# Substitutions in a minibinder against receptor-type tyrosine-protein phosphatase F

The target was a fibronectin type-III domain of mouse receptor-type tyrosine-protein phosphatase F.

Target sequence: FPQNLRVTGLTTSTTELTWDPPVLAERNGHITNYTVVYRDINSQLELQNVTNDTHLTLLGLKPDTTYDIKVRAHTSKGAGPLSPSIQSRTMPV

Starting binder sequence: GKRITITVYGGSEDLANNPEIFRALIDALEEVPNVILKRNEKERDDGILYIKAPPRLRRLFRRIRRALRKLGFEAEIEEEDGEVVLKVRRR

Predicted complex (target, then binder):
Amino acid sequence: FPQNLRVTGLTTSTTELTWDPPVLAERNGHITNYTVVYRDINSQLELQNVTNDTHLTLLGLKPDTTYDIKVRAHTSKGAGPLSPSIQSRTMPV
Amino acid sequence: GKRITITVYGGSEDLANNPEIFRALIDALEEVPNVILKRNEKERDDGILYIKAPPRLRRLFRRIRRALRKLGFEAEIEEEDGEVVLKVRRR
Repeated sequence: FPQNLRVTGLTTSTTELTWDPPVLAERNGHITNYTVVYRDINSQLELQNVTNDTHLTLLGLKPDTTYDIKVRAHTSKGAGPLSPSIQSRTMPV
Repeated sequence: GKRITITVYGGSEDLANNPEIFRALIDALEEVPNVILKRNEKERDDGILYIKAPPRLRRLFRRIRRALRKLGFEAEIEEEDGEVVLKVRRR
């Protein structure tokens, strides 16, 4: 799974994320893209963003709200495992 | 599972990265159970943000269109390949 998932910035409505590529995926195929999976911990709405980069800004988030965030890499063999979750709280208005 | 996937693609950089648009979209979708909102990278290069969903969400999309128009965007709903598509552009 992707390594070092971390928040590099946030506002009342956005969260900036960065991570490193999986070490094990380099042995099992090349990485084609990533999917960031996130959710307000009090909601059932799952959000997913696909990117070719190792960073991403999440948009349209609720203020003063805690999100559970994970990332997986995709390889030529399909989707890899999800990273451990991090949680990040947006700023209040 | 039996989750509904709503796909977002296209748009100029300022539309595709606009927090107000995604806030309005996410707020509306909180009312719908079993939904995944997915943003794809492969884009049309025509400056239009596309939001595609199953037709049963047409009434919800009319609410979203109204909210986006209040924010100053042009927004229209069309049908494409058996799905409803909300098209958003500046102005």

All structures and binding effects described here were computed and would need confirming by experiment.

## R23N

Binder R23, in the second helix, only grazed the target loop from G60 to P63. Replacing it with asparagine left predicted affinity about the same, and the starting design remained the template. N23 had no persistent contact, while binder E30 gained a backbone hydrogen bond to target Q44 and lost touch with L45. The arginine had probably contributed little.

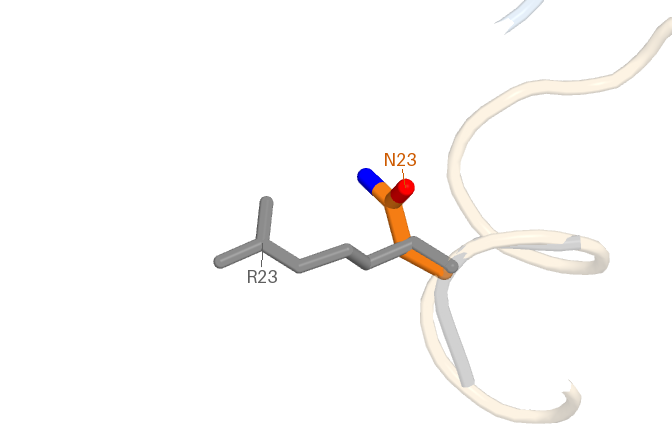
R23N, with the old binder laid onto the new pose and no target residue near enough to draw; close-ups show old side chains in gray, new ones in orange and target residues in blue. Only one of the repeated predictions is pictured each time, with dashes for its possible hydrogen bonds; the discussion ignores those that don't recur across predictions.

## E30L

On the same helix, binder E30 formed a salt bridge with target K62, hydrogen-bonded to S43 and rested against L45, although it also lay near the like-charged target D40. Leucine here was computed to be unfavorable and was not kept. L30 retained only the L45 contact. The lost polar interactions apparently outweighed any relief of charge repulsion.

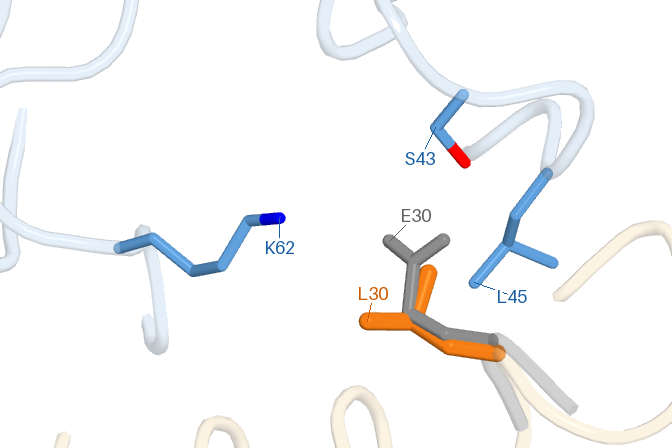
E30L with target S43, L45 and K62.

## N17V

Binder N17, in the first helix, lay against target L59. The valine variant was essentially level with the template by the score and was set aside. V17 also met L59, and binder E41 lost its hydrogen bond to the target N52 backbone. A more hydrophobic partner for L59 seemed to offer no net advantage at this position.

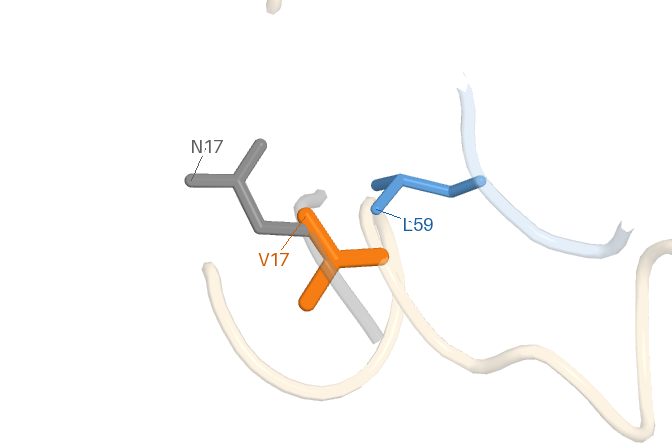
N17V with target L59.

## K38L/R39T

Both substitutions fell in the binder's second strand, which paired with a strand of the target. K38 contacted target Q48, while R39 made backbone hydrogen bonds with Q48 and V50 and lay against N49. Predicted affinity was lower for the pair, so the template stood.

L38 still touched Q48, but T39 kept only the backbone bond to Q48. Shorter strand pairing and the missing N49 contact may explain the loss, though neither substitution was tested alone.

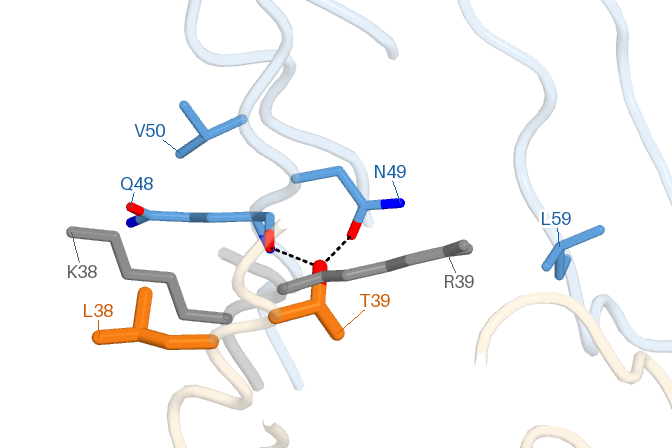
K38L/R39T with target Q48, N49, V50 and L59.

## R23Y

This variant placed tyrosine at binder position 23, where arginine skimmed the target's G60–P63 loop. It was expected to enhance affinity and became the template. Y23 settled against target G60 and hydrogen-bonded to the backbone of L61. Glycine leaves the main chain exposed, so a flat ring bearing a hydroxyl plausibly suited this surface better than flexible arginine or short asparagine.

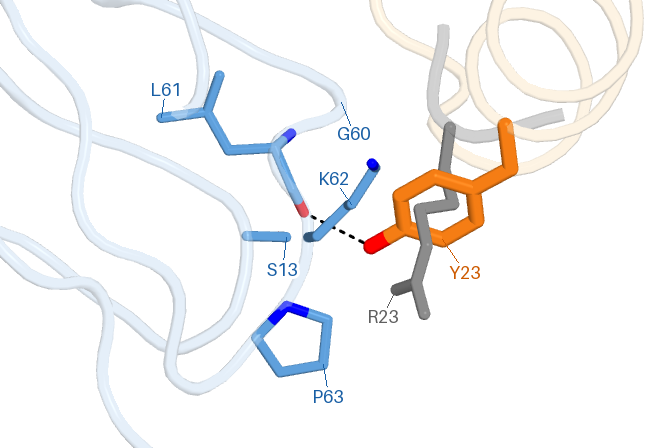
R23Y with target S13, G60, L61, K62 and P63.

## K42R

Binder K42, in the loop after the second strand, had no lasting contact with the target. Arginine was computed to be roughly neutral and was not adopted. R42 likewise stayed clear of the target, consistent with the small effect of exchanging one positive side chain for another.

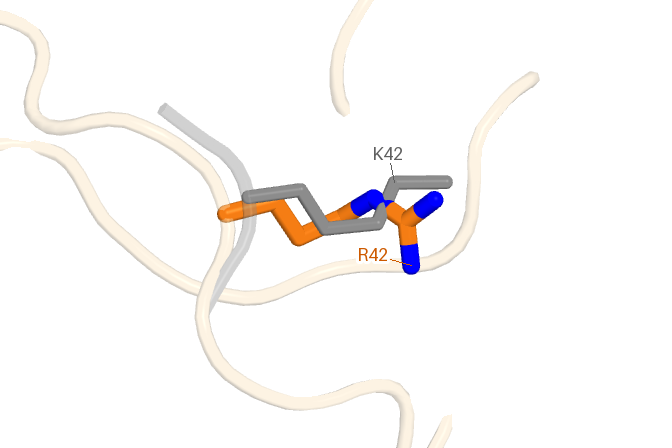
K42R, with no target residue close enough to be drawn.

## P19T/L37W

Binder P19, in the second helix, brushed target G60. L37, in the paired strand, made backbone hydrogen bonds with target E46 and Q48 and set its side chain against L47. The double substitution was far inferior by the score and was discarded.

The complex could not be modelled reliably, so no new contacts could be assigned. Tryptophan may have been too bulky beside target L47, but an effect of removing the proline cannot be excluded.

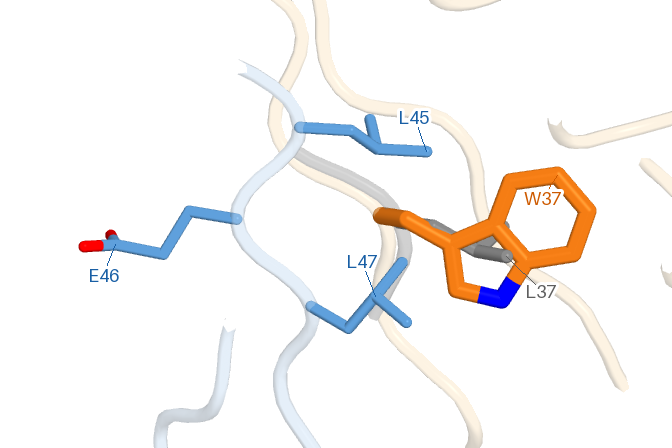
L37W with target L45, E46 and L47.

## V35L

Binder V35, early in the second strand, touched target L45 and shared a backbone hydrogen bond with E46. Predicted affinity was higher with leucine, and this variant became the template, carrying Y23 with it.

L35 kept the backbone bond but no longer made steady contact with L45, while binder E30 gained contact with target S43. These changes do not clearly explain the gain. The longer side chain may have adjusted how the binder's helix and strand fitted together.

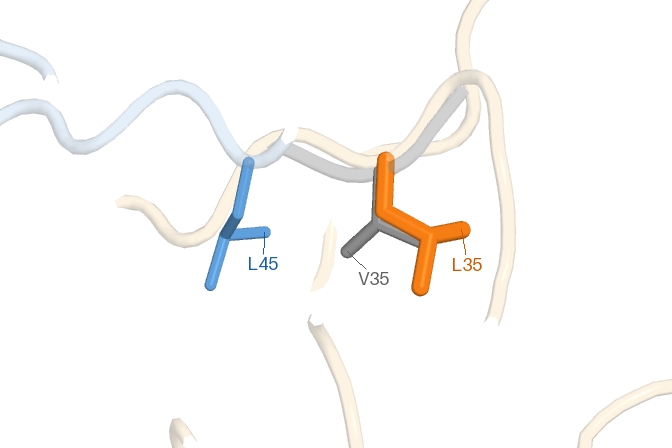
V35L with target L45.

## I36K

The next binder residue, I36, lay across target E46 and Q48. Lysine was expected to reduce affinity sharply and was rejected. K36 touched only E46, with no salt bridge. Binder R3 gained packing with E46, but L35 lost its backbone bond to that residue and E30 lost its packing with S43.

Isoleucine is β-branched and favors strand geometry, so it probably supported the pairing in a way that a flexible lysine could not, even beside an acidic residue.

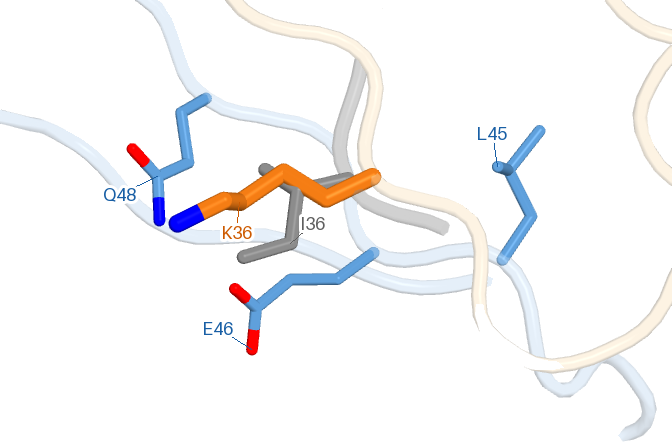
I36K with target L45, E46 and Q48.

## K42R

Arginine was tried at binder position 42 in the template containing Y23 and L35, where the lysine still made no regular target contact. Predicted affinity hardly moved, and lysine was retained. R42 again found no partner on the target.

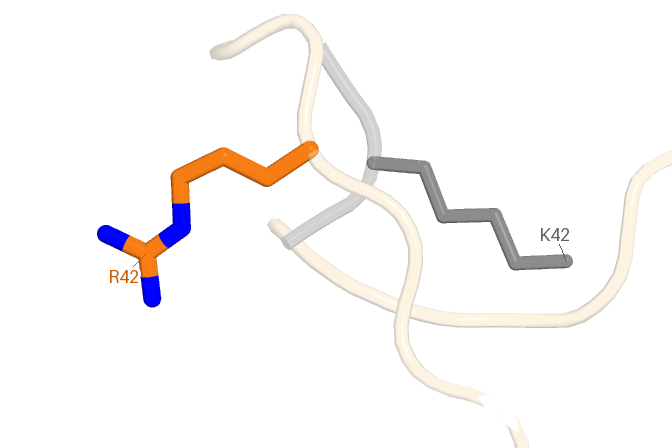
K42R, with no target residue within drawing range.

## I26S

Binder I26 projected from the second helix onto target L45 and L47. Serine was computed to be strongly unfavorable, leaving the template unchanged. S26 made only a glancing contact with L45. Binder F22 now reached L47, and E30 lost its packing with S43. A small polar residue probably left the two leucines poorly covered, and the phenylalanine did not compensate.

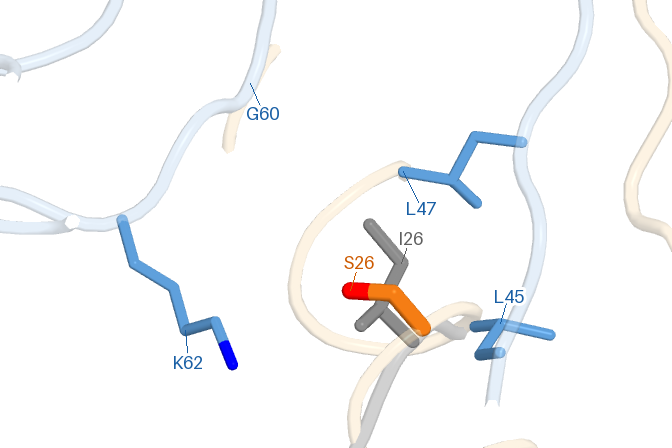
I26S with target L45, L47, G60 and K62.

## E30R/E41K

Two binder glutamates became basic residues. E30 bridged to target K62, hydrogen-bonded with S43 and Q44, and lay against S43 and L45, near target D40. E41, in the loop, contacted target T51. Predicted affinity was much lower, and the pair was dropped.

No dependable binding arrangement emerged. R30 would replace attraction to target K62 with repulsion, which is a plausible cause, but its effect could not be separated from that of E41K.

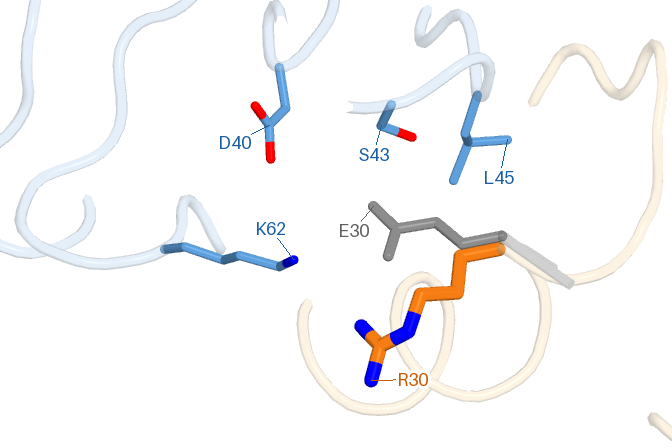
E30R with target D40, S43, L45 and K62.

## E30N

Asparagine offered a shorter, neutral side chain in place of binder E30, which engaged target S43, Q44, L45 and K62. This variant was markedly inferior by the score and was not carried forward. Only the hydrogen bond to S43 survived. Together with the leucine result, this suggested that the site favored glutamate's combination of reach, hydrogen bonding and negative charge.

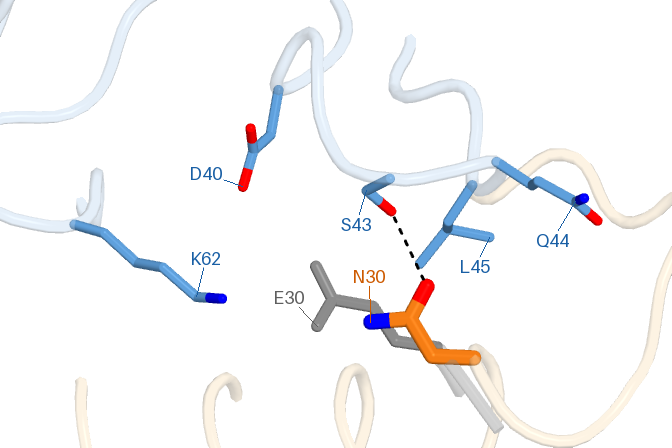
E30N with target D40, S43, Q44, L45 and K62.

## R3Q/E30R/L37I

Binder R3, in a loop near the N terminus, formed a salt bridge with target E46. E30 formed another with K62 alongside its contacts with S43 through L45, and L37 paired with E46 and Q48 while touching L47. The triple substitution was expected to reduce affinity greatly and was discarded.

The binder's placement was too uncertain to define contacts. Removing the binder's side of both salt bridges while reshaping the residue beside L47 may have been too disruptive, but the individual effects remained unresolved.

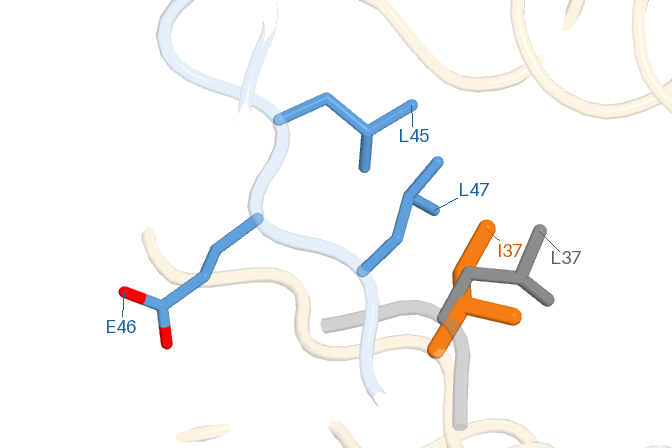
L37I with target L45, E46 and L47.

## F22L/N40D

Binder F22, in the second helix, lightly touched target G60, and binder N40, at the end of the second strand, was in marginal contact with target V50. The combination was computed to be favorable and became the template.

L22 nestled against both L59 and G60, whereas binder D40 remained at the fringe of V50. A better fit of leucine to the target loop is a reasonable explanation, although the aspartate may also have contributed.

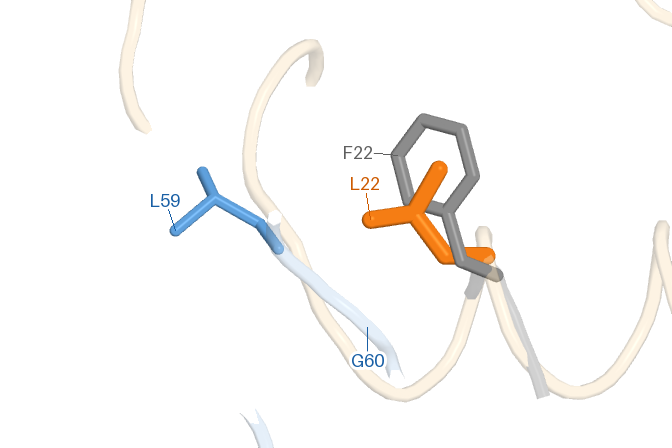
F22L with target L59 and G60.

## K38L/E41H/K42R

Binder K38 lay against target Q48. In the following loop, E41 contacted target V50 and T51 and hydrogen-bonded to the N52 backbone, while K42 was unengaged. Predicted affinity was higher with the three substitutions, and all entered the template.

L38 kept the Q48 contact. H41 had no stable contact, but R42 now lay along target N33, V50, T51 and N52 and hydrogen-bonded to N52. Binder D40 closed onto V50, and R39 lost contact with N49. Since K42R alone had twice been neutral, the accompanying changes, or the earlier F22L/N40D, may have let the loop present arginine to the target. No single substitution could be credited.

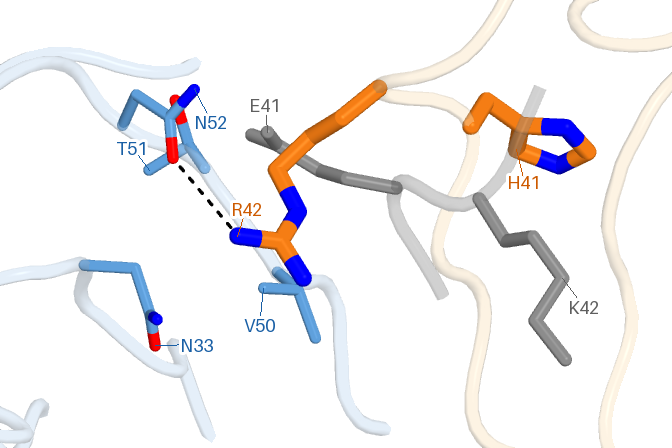
K42R and E41H with target N33, V50, T51 and N52, with the old binder laid onto the new pose.

## L35H

Binder L35 engaged the target through its backbone hydrogen bond with E46. Histidine was computed to be highly unfavorable, and leucine stayed. H35 preserved that bond, but binder E30 lost its backbone hydrogen bond to target Q44. This small change hardly accounts for so large an effect. A polar ring may have fitted less well within the binder than aliphatic valine or leucine.

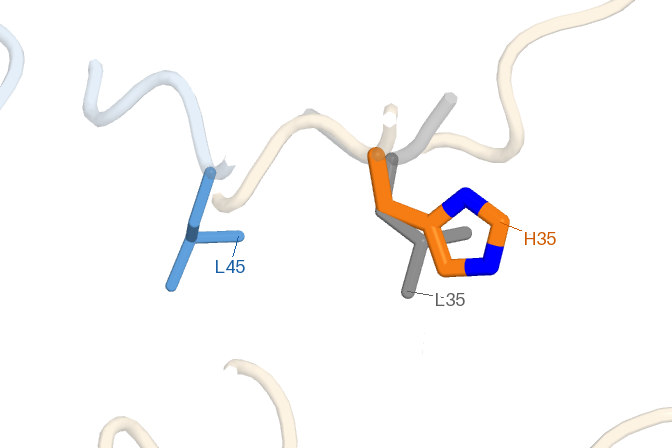
L35H with target L45.

## The final design

The best design combined F22L, R23Y, V35L, K38L, N40D, E41H and K42R. It was far superior to the starting design by the score, and its interface was predicted with confidence.

Final binder sequence: GKRITITVYGGSEDLANNPEILYALIDALEEVPNLILLRDHRERDDGILYIKAPPRLRRLFRRIRRALRKLGFEAEIEEEDGEVVLKVRRR

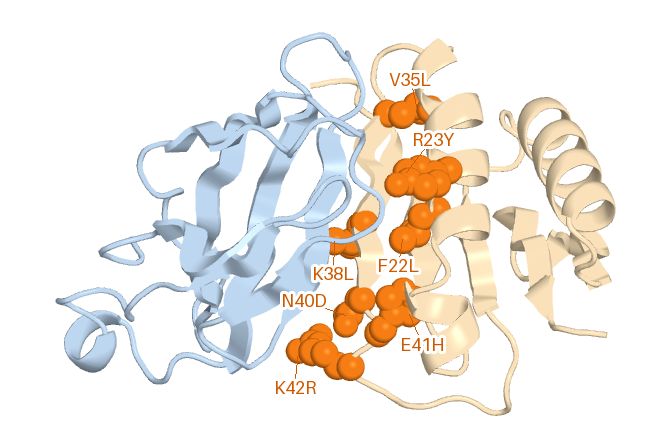
The final complex, with the target in pale blue, the binder in pale orange and side chains that differ from the start as orange spheres.

## What the predictions favor for this target

The predictions favor a binder strand, positions 35 to 39, whose backbone pairs with target E46, Q48 and V50. Leucine was preferred at 35 and isoleucine at 36, with histidine and lysine, respectively, to be avoided. Binder L37 and R39 are best retained, although their replacements were tested only in combinations.

Beside that strand, the models favor hydrophobic cover for target L45 and L47, supplied by binder I26, L29 and L37; serine at 26 was costly. Binder position 30 calls for glutamate, which reaches target S43 and K62. Leucine, asparagine and both combinations containing arginine there lowered predicted affinity. Binder R3 supplies another modelled salt bridge, to target E46, though its value was never isolated.

At the edges, the predictions favor tyrosine at binder position 23 against target G60 and the L61 backbone. Leucine at 22, beside target L59, and arginine at 42, beside target N33 and V50 through N52, also belong to the preferred interface, but each gained support only together with other substitutions.